Minibinder designs against a Planctomycetota response regulator

The starting design was an 87-residue minibinder with three helices, for which no dependable placement on the target emerged. The target was a response regulator from a Planctomycetota bacterium, possibly just one domain of it. All structures and outcomes here were computed rather than measured, and real binding may differ.

Target sequence: MSQFYWGYRGIGHWHVGCFFMHVKSSRTTRTIVVADDDRLLRESLCDALSDLGCNARAAGNGSQAIEFLSGSPCDLLLSDVDMPDMSGFQLLSWVSQHHPLPMILMSARADESLSRAARSAGAITLLSKPVEITSITSLFHSLFDERPDSFPTER

Starting binder sequence: QLSLAEMSDEQRRALMLNFLYQFKMRKKERINRMMERDGPNDPAVLARAERFNTIVQQAFEDNPDDPEEGMYAFFDRFIEAEARLQQ

Predicted starting complex, target first:
Amino acid sequence: MSQFYWGYRGIGHWHVGCFFMHVKSSRTTRTIVVADDDRLLRESLCDALSDLGCNARAAGNGSQAIEFLSGSPCDLLLSDVDMPDMSGFQLLSWVSQHHPLPMILMSARADESLSRAARSAGAITLLSKPVEITSITSLFHSLFDERPDSFPTER
Amino acid sequence: QLSLAEMSDEQRRALMLNFLYQFKMRKKERINRMMERDGPNDPAVLARAERFNTIVQQAFEDNPDDPEEGMYAFFDRFIEAEARLQQ
């Protein structure tokens, strides 16, 4: 089978320690900030994450997200692109300069061009709205669940 | 002691690509652990390995001249595939 990317070594050794690299699941609770001005979606996403045992924090705009990120540790930021006070891209720029952490953007207008822009700006990916709860659940488990046999019992 | 405020867009992208590389390696290592536990010919192990290899192949075949975009495509396809398994 293909091994095209097993030897990708263009990225140097990171000495940043526990920022992005080697995120362990040793923590008992993950903190996720959800920034979206759509209250129903924001609450739905936070409810789903809380059901998974996350500390989900709901931000109605970019300024609230910045306030949460400045006040406590965060493992993942989910942000809408279109927010009234600042775009998700502006929030990503701020996060990258002050509190680098994994960030995922969301948009009702997702397409390949916007996805490439999100990745060029340093987001992990761009999700198309409406975001399915099963997609959020799968994303969380894929990112943070390292238990050995969870696959056979859940899938 | 951290130089995070001076991180360039290219340095930030490189950190995210390395994050995605480590993500992919962790998923491959999970399959290796399943193989050690259940045997290399276990049907569930073979199915998961085949899905993983297919996702890798498709992601980089769609981006033959851009391995960084291939890595992003791998992440997107992997998350989509995992979500479908919950249906």
């Amino acid at each position: 089978m293909s091994q095209f990317y097993w030897g990708y070594r263009g990225i140097g050794h990171w000495h940043v320690g526990c920022f992005f690299m080697h995120v362990k699941s040793s923590r008992t609770t993950r903190t996720i900030v959800v920034a979206d001005d759509d209250r129903l979606l924001r609450e739905s996403l936070c409810d789903a994450l809380s059901d998974l045992g996350c500390n989900a924090r709901a931000a109605g705009n970019g300024s609230q997200a910045i306030e949460f990120l400045s006040g406590s540790p965060c493992d993942l930021l989910l942000s809408d692109v279109d927010m009234p006070d600042m775009s998700g891209f502006q929030l990503l720029s701020w996060v990258s300069q002050h509190h680098p952490l994994p960030m995922i953007l969301m948009s009702a207008r997702a397409d390949e061009s916007l996805s490439r822009a999100a990745r060029s700006a340093g987001a992990i990916t761009l999700l198309s709205k409406p975001v399915e709860i099963t997609s959020i659940t799968s994303l969380f488990h894929s990112l943070f669940d390292e238990r050995p046999d969870s696959f056979p019992t859940e899938r | 002691q951290l130089s995070l405020a001076e991180m360039s867009d290219e340095q930030r992208r490189a950190l995210m690509l390395n994050f995605l590389y480590q993500f992919k390696m962790r998923k491959k290592e999970r399959i290796n652990r399943m193989m050690e536990r259940d045997g290399p010919n276990d049907p569930a192990v073979l199915a998961r390995a085949e899905r993983f290899n297919t996702i890798v192949q498709q992601a980089f075949e769609d981006n033959p001249d851009d391995p960084e975009e291939g890595m992003y495509a791998f992440f997107d396809r992997f998350i989509e595939a995992e979500a479908r398994l919950q249906q």

Each design added replacements to the reference, the best binder up to that point, and was compared with it.

1. R37K/F75S was predicted to weaken binding. The binder kept a positive charge in helix 1 and traded an aromatic ring in helix 3 for a small hydroxyl side chain. Neither version had a reliable position on the target, so contacts could not explain the loss.

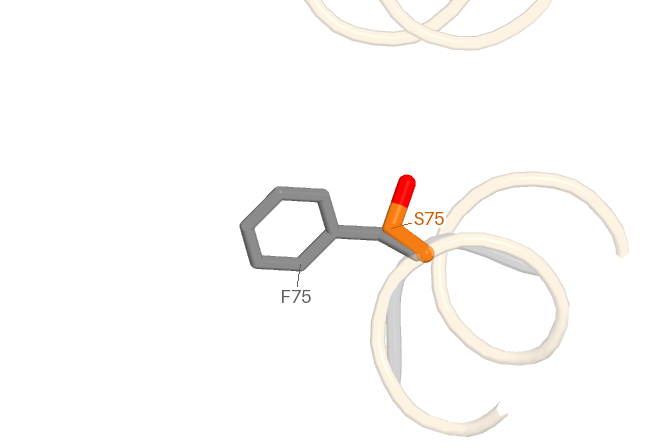
F75S with the old binder overlaid on the new pose and no target residue near enough to draw; close-ups show old side chains in gray, new ones in orange and target residues in blue. Here and below, any dashes link polar atoms that lie close in one sampled model; the text follows the consensus of the predictions, so the two can differ.

2. With E69A/Q86G, predicted binding was weaker. Both replacements removed polar side chains from helix 3, and glycine tends to loosen a helix, but the placement remained too uncertain to identify lost contacts.

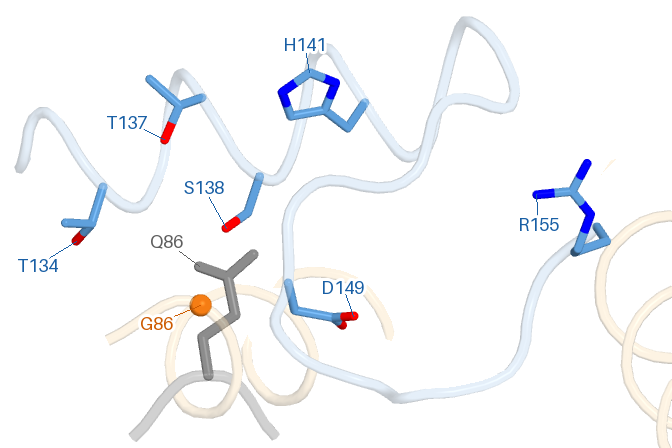
Q86G with target T134, T137, S138, H141, D149 and R155.

3. L17F/Q57M also weakened predicted binding. An aromatic ring in helix 1 and a greasier side chain in helix 2 did not give the binder a definite site.

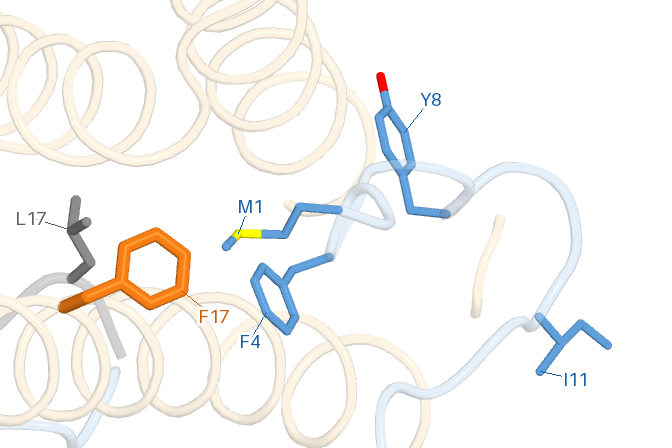
L17F with target M1, F4, Y8 and I11.

4. For F60I/D76K/E82R, binding was predicted to be weaker. This design shrank a hydrophobic residue in helix 2 and reversed two negative charges in helix 3. Its position was unresolved, leaving the cause open.

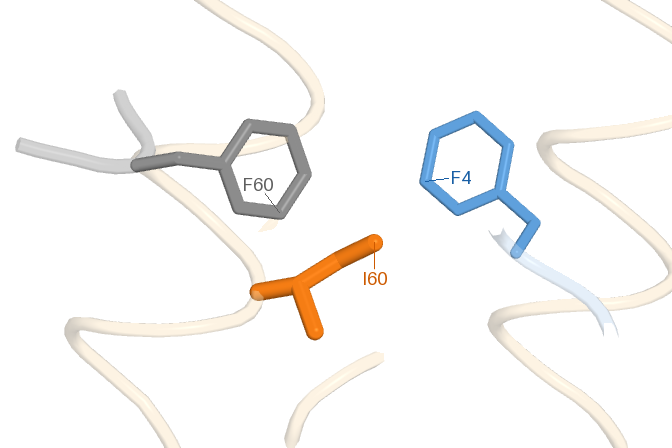
F60I with target F4, the old binder overlaid on the new pose.

5. L4P/M71L left predicted binding about the same. Binder L71 in helix 3 rested against target Y5, while P4 in the opening loop made no lasting contact. The starting design remained the reference.

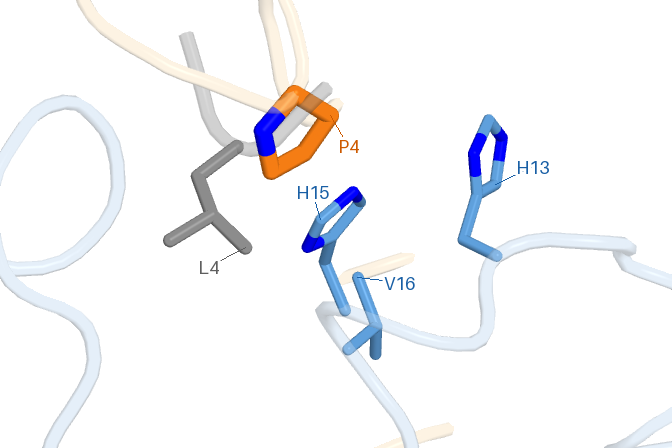
L4P with target H13, H15 and V16, the old binder overlaid on the new pose.

6. R37G/I79Y was predicted to weaken binding. Helix 1 lost a charged side chain and helix 3 gained a bulky, partly polar ring. There was again no trustworthy interface to interpret.

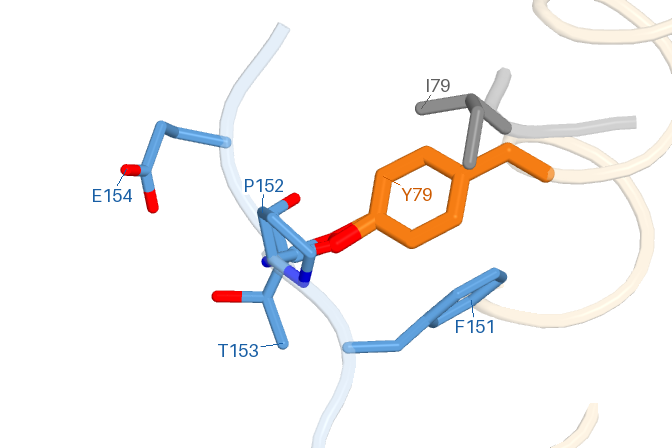
I79Y with target F151, P152, T153 and E154, the old binder overlaid on the new pose.

7. With L15Q/K28Q/Y72F, predicted binding was much stronger, and this became the reference. The binder now had a defined position, with Q15 in helix 1 against target F20 and F72 in helix 3 against target R119. Binder Q28 had no consistent partner. Losing the tyrosine hydroxyl may have helped the ring lie along arginine's hydrocarbon stem, although no replacement was tested alone.

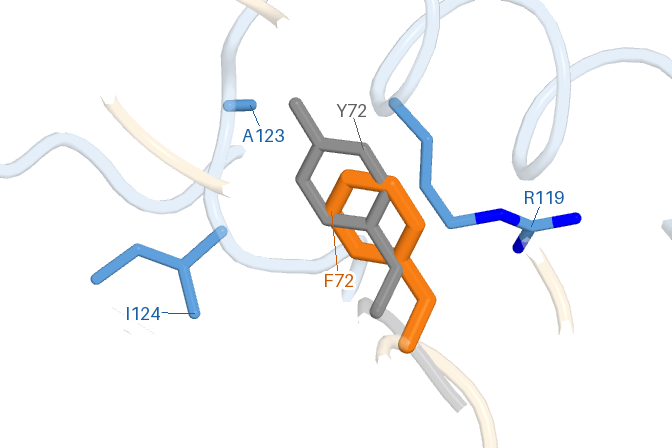
Y72F with target R119, A123 and I124.

8. D9E/Q22R made predicted binding much weaker. Binder D9 in the opening loop had grazed target S120 and A121, and Q22 in helix 1 had leaned on target W14. With longer side chains at both positions and an added positive charge, the defined placement vanished.

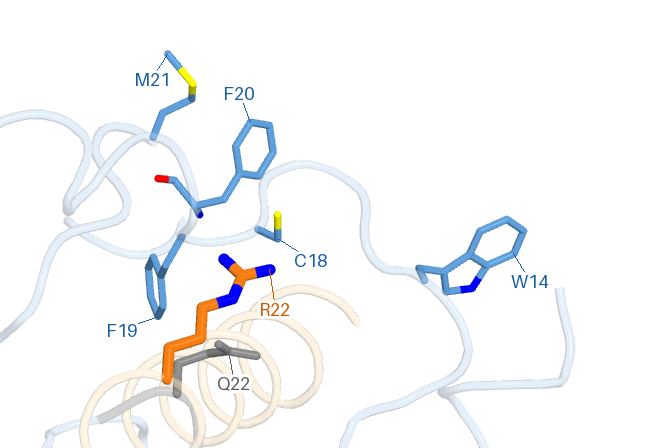
Q22R with target W14, C18, F19, F20 and M21.

9. N18F/A44W was predicted to weaken binding greatly. Binder N18 in helix 1 had brushed target V16, G17 and C18, while A44 in helix 2 had just reached target T153. Large rings may have crowded these margins, and the binder no longer settled anywhere clearly.

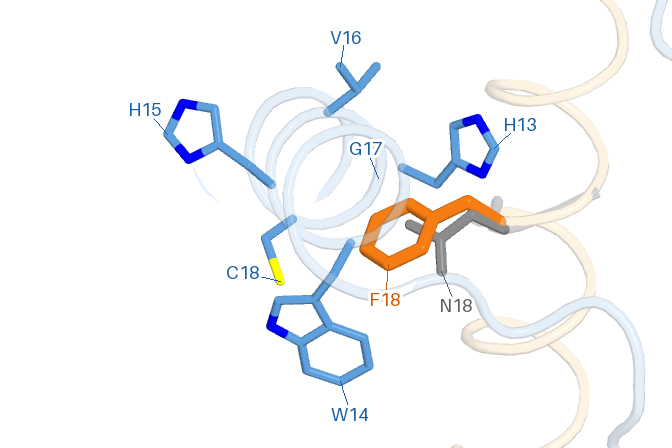
N18F with target H13 through C18, the variant overlaid on the earlier pose.

10. Under M7L/R12Q/Q22R, predicted binding fell sharply and the placement became uncertain. Binder R12 in helix 1 had lain against target S96 and A121 and hydrogen-bonded to the A121 backbone. Binder Q22 had contacted target W14, and M7 had no regular partner. Q22R was shared with design 8, which cast suspicion on it in this arrangement without isolating it.

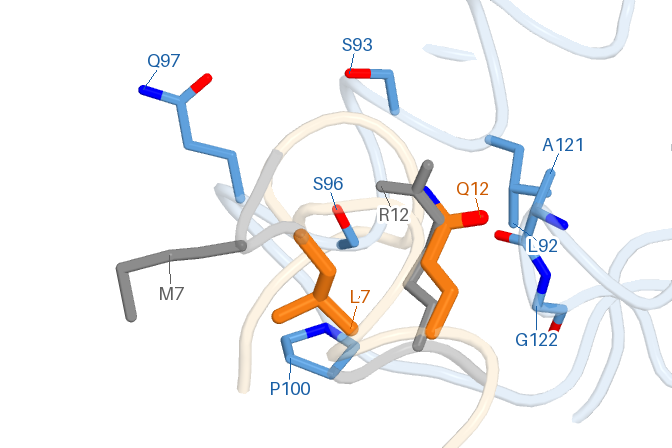
R12Q and M7L with target residues including S96, P100 and A121, the variant overlaid on the earlier pose.

11. R12P/A44Q strengthened predicted binding and was carried forward. The binder shifted, with P12 still against target S96 but lacking arginine's hydrogen bond to target A121. That bond was evidently dispensable, and proline is often tolerated near the start of a helix. Binder Q44 only skimmed target T153 and E154, so the contacts offered little explanation for the gain.

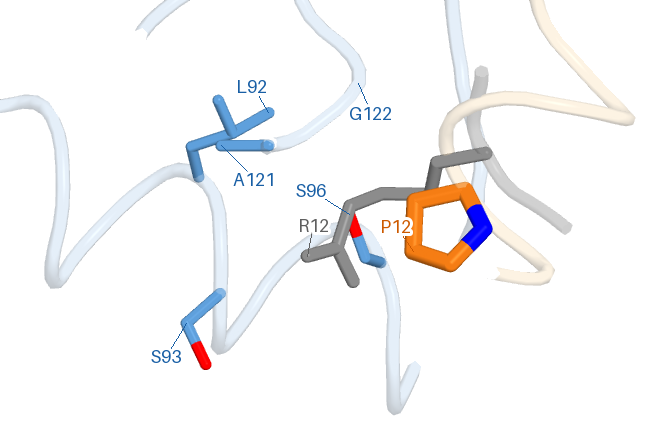
R12P with target L92, S93, S96, A121 and G122.

12. With F72L/A83I, predicted binding was much weaker, and no clear placement survived. Binder F72 had covered target R119 and I124, and the backbone of binder A83, late in helix 3, had hydrogen-bonded to target S138. Leucine may have been a poor substitute for the flat ring, or isoleucine too bulky beside the serine.

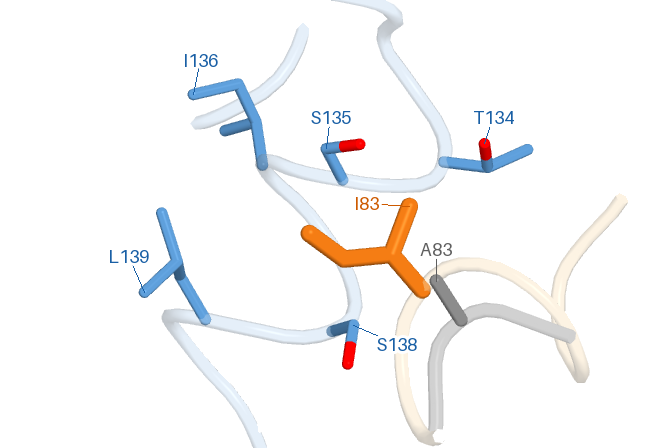
A83I with target T134, S135, I136, S138 and L139, the variant overlaid on the earlier pose.

13. A5G/A83T was predicted to strengthen binding and became the reference. Binder T83 kept the backbone hydrogen bond to target S138, added another through its side chain and nestled against target T134. Threonine is branched like isoleucine, but its hydroxyl plausibly suited this polar patch better. Binder position 5 had no persistent contact before or after. The accompanying shift cost the salt bridge from binder R26 to target E146 and the backbone hydrogen bond from binder I79 to target S138.

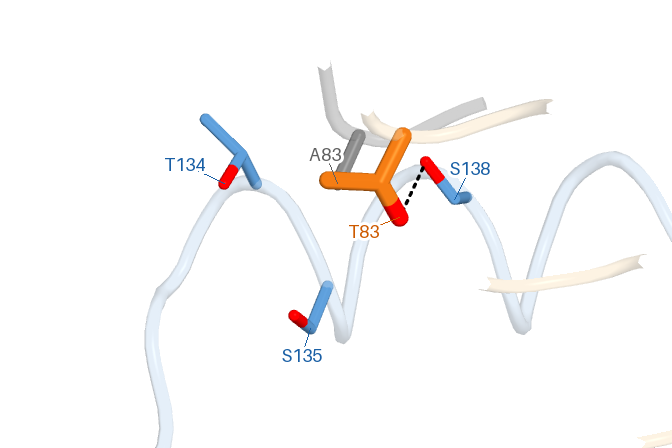
A83T with target T134, S135 and S138.

14. M7L/M16A/Q22R gave stronger predicted binding and was adopted. Binder A16 in helix 1 met target G122 and I124 as methionine had, and its smaller size may have let the helix seat differently. After the shift, binder Q15 lay against target S96 and hydrogen-bonded to its backbone, although binder R13 came near the like charge of target R119. Binder positions 7 and 22 had no stable contacts on either side of the change. Position 22 had already left target W14, perhaps explaining why arginine was now tolerated.

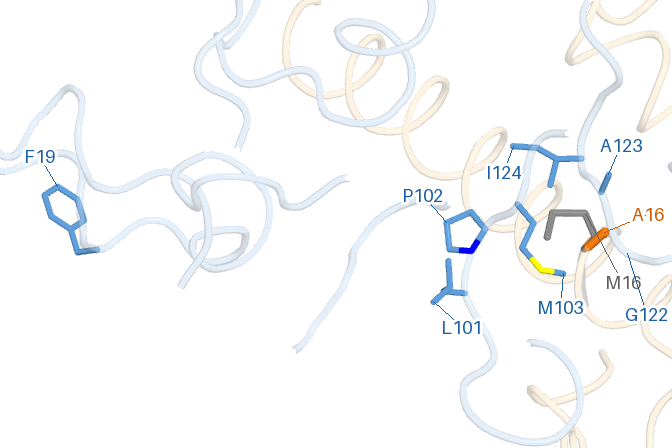
M16A with target residues including P102, G122, A123 and I124.

15. For R13L/F75L/D76Y, predicted binding was far weaker. Binder L13 removed the like-charge pairing with target R119 but made only glancing contacts. Binder F75 had spanned target I124, T125, L139 and L143, whereas L75 reached only I124 and T125. Binder Y76 lost aspartate's hydrogen bond to target T125. The binder also moved, parting its K27 from target S142 and its T83 from target T134. These losses probably outweighed any relief of repulsion.

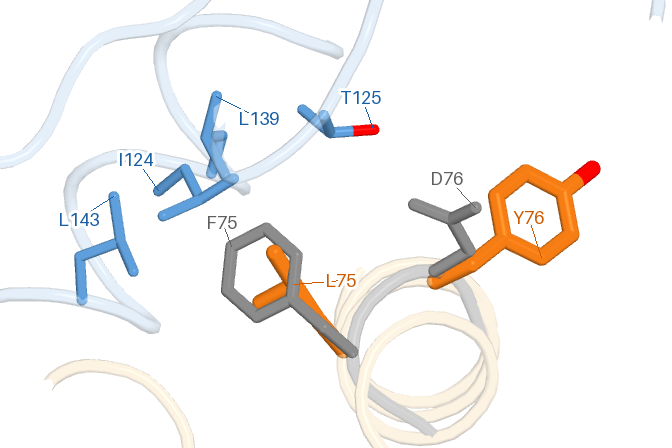
F75L and D76Y with target I124, T125, L139 and L143.

16. D9E/P12Q left predicted binding essentially unchanged and was not kept. Binder E9 reached target A121, where aspartate had no steady partner. Binder Q12 stayed against target S96 and hydrogen-bonded to target S93 and the A121 backbone. A shift brought binder E69 against target R119 and moved binder R13 away from it. The new hydrogen bonds may merely have replaced bonds to water.

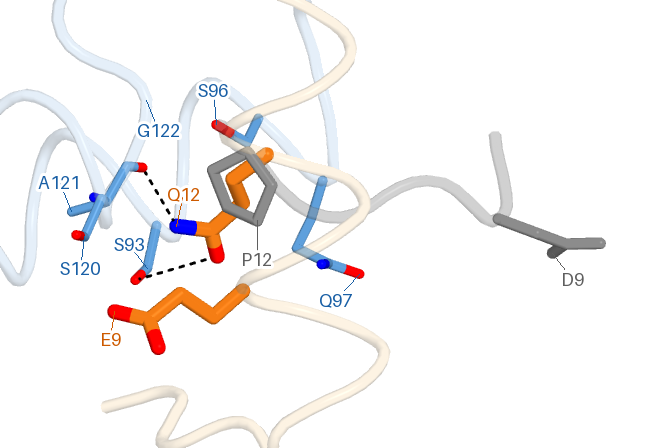
P12Q and D9E with target S93, S96, Q97, S120, A121 and G122.

17. With L4P/P12Q, predicted binding was again about level, so the reference stood. Binder Q12 formed the same hydrogen bonds, and position 4 remained without a regular partner. As the binder shifted, its L7 met target S96 and Q97, its R13 hydrogen-bonded to the target R119 backbone, and its Q15 left target P100. Once more, added contacts brought no computed advantage.

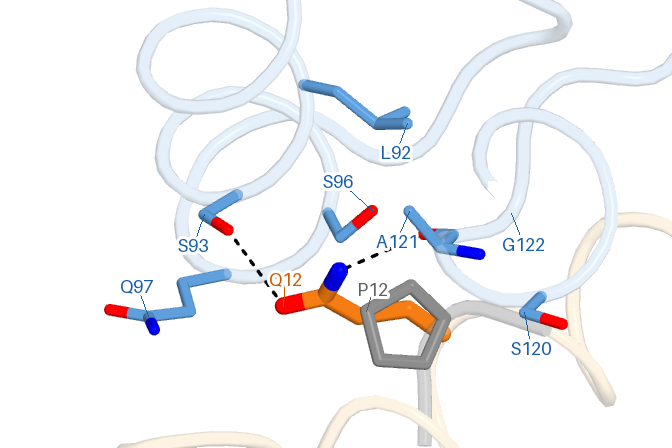
P12Q with target residues including S93, S96 and A121.

Design 14 was the best overall, with a confidently modelled interface and much stronger predicted binding than the start. It carried A5G/M7L/R12P/L15Q/M16A/Q22R/K28Q/A44Q/Y72F/A83T.

Final binder sequence: QLSLGELSDEQPRAQALNFLYRFKMRKQERINRMMERDGPNDPQVLARAERFNTIVQQAFEDNPDDPEEGMFAFFDRFIEAETRLQQ

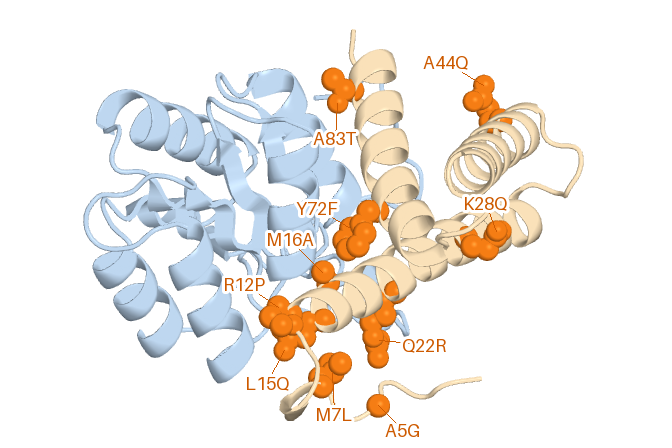
The final complex, with the target in pale blue, the binder in pale orange and side chains that differ from the start as orange spheres.

The predictions favored binder helices 1 and 3 lying over a hydrophobic patch formed by target P102, I124, L139 and L143. Binder F19, L20, F23, F75 and I79 covered it, with a small A16 beside target G122, F72 bridging target R119 and I124, and F78 against target S142. Aromatic rings at binder positions 72 and 75 appeared worth keeping.

Around that patch, the predictions favored polar partners: binder Q15 for target S96, D76 for target T125, and T83 and Q86 for target S138. Binder E69 and R37 formed salt bridges with target R119 and D149, respectively, while binder R26, K27 and R30 hydrogen-bonded to the target backbone between S142 and P148. Binder position 12 accepted proline or glutamine.

The predictions argued against leucine at binder position 72 or 75, tyrosine at 76, isoleucine at 83, and large rings at 18 and 44. Each was tested alongside other replacements, so these cautions apply most firmly to the combinations tried.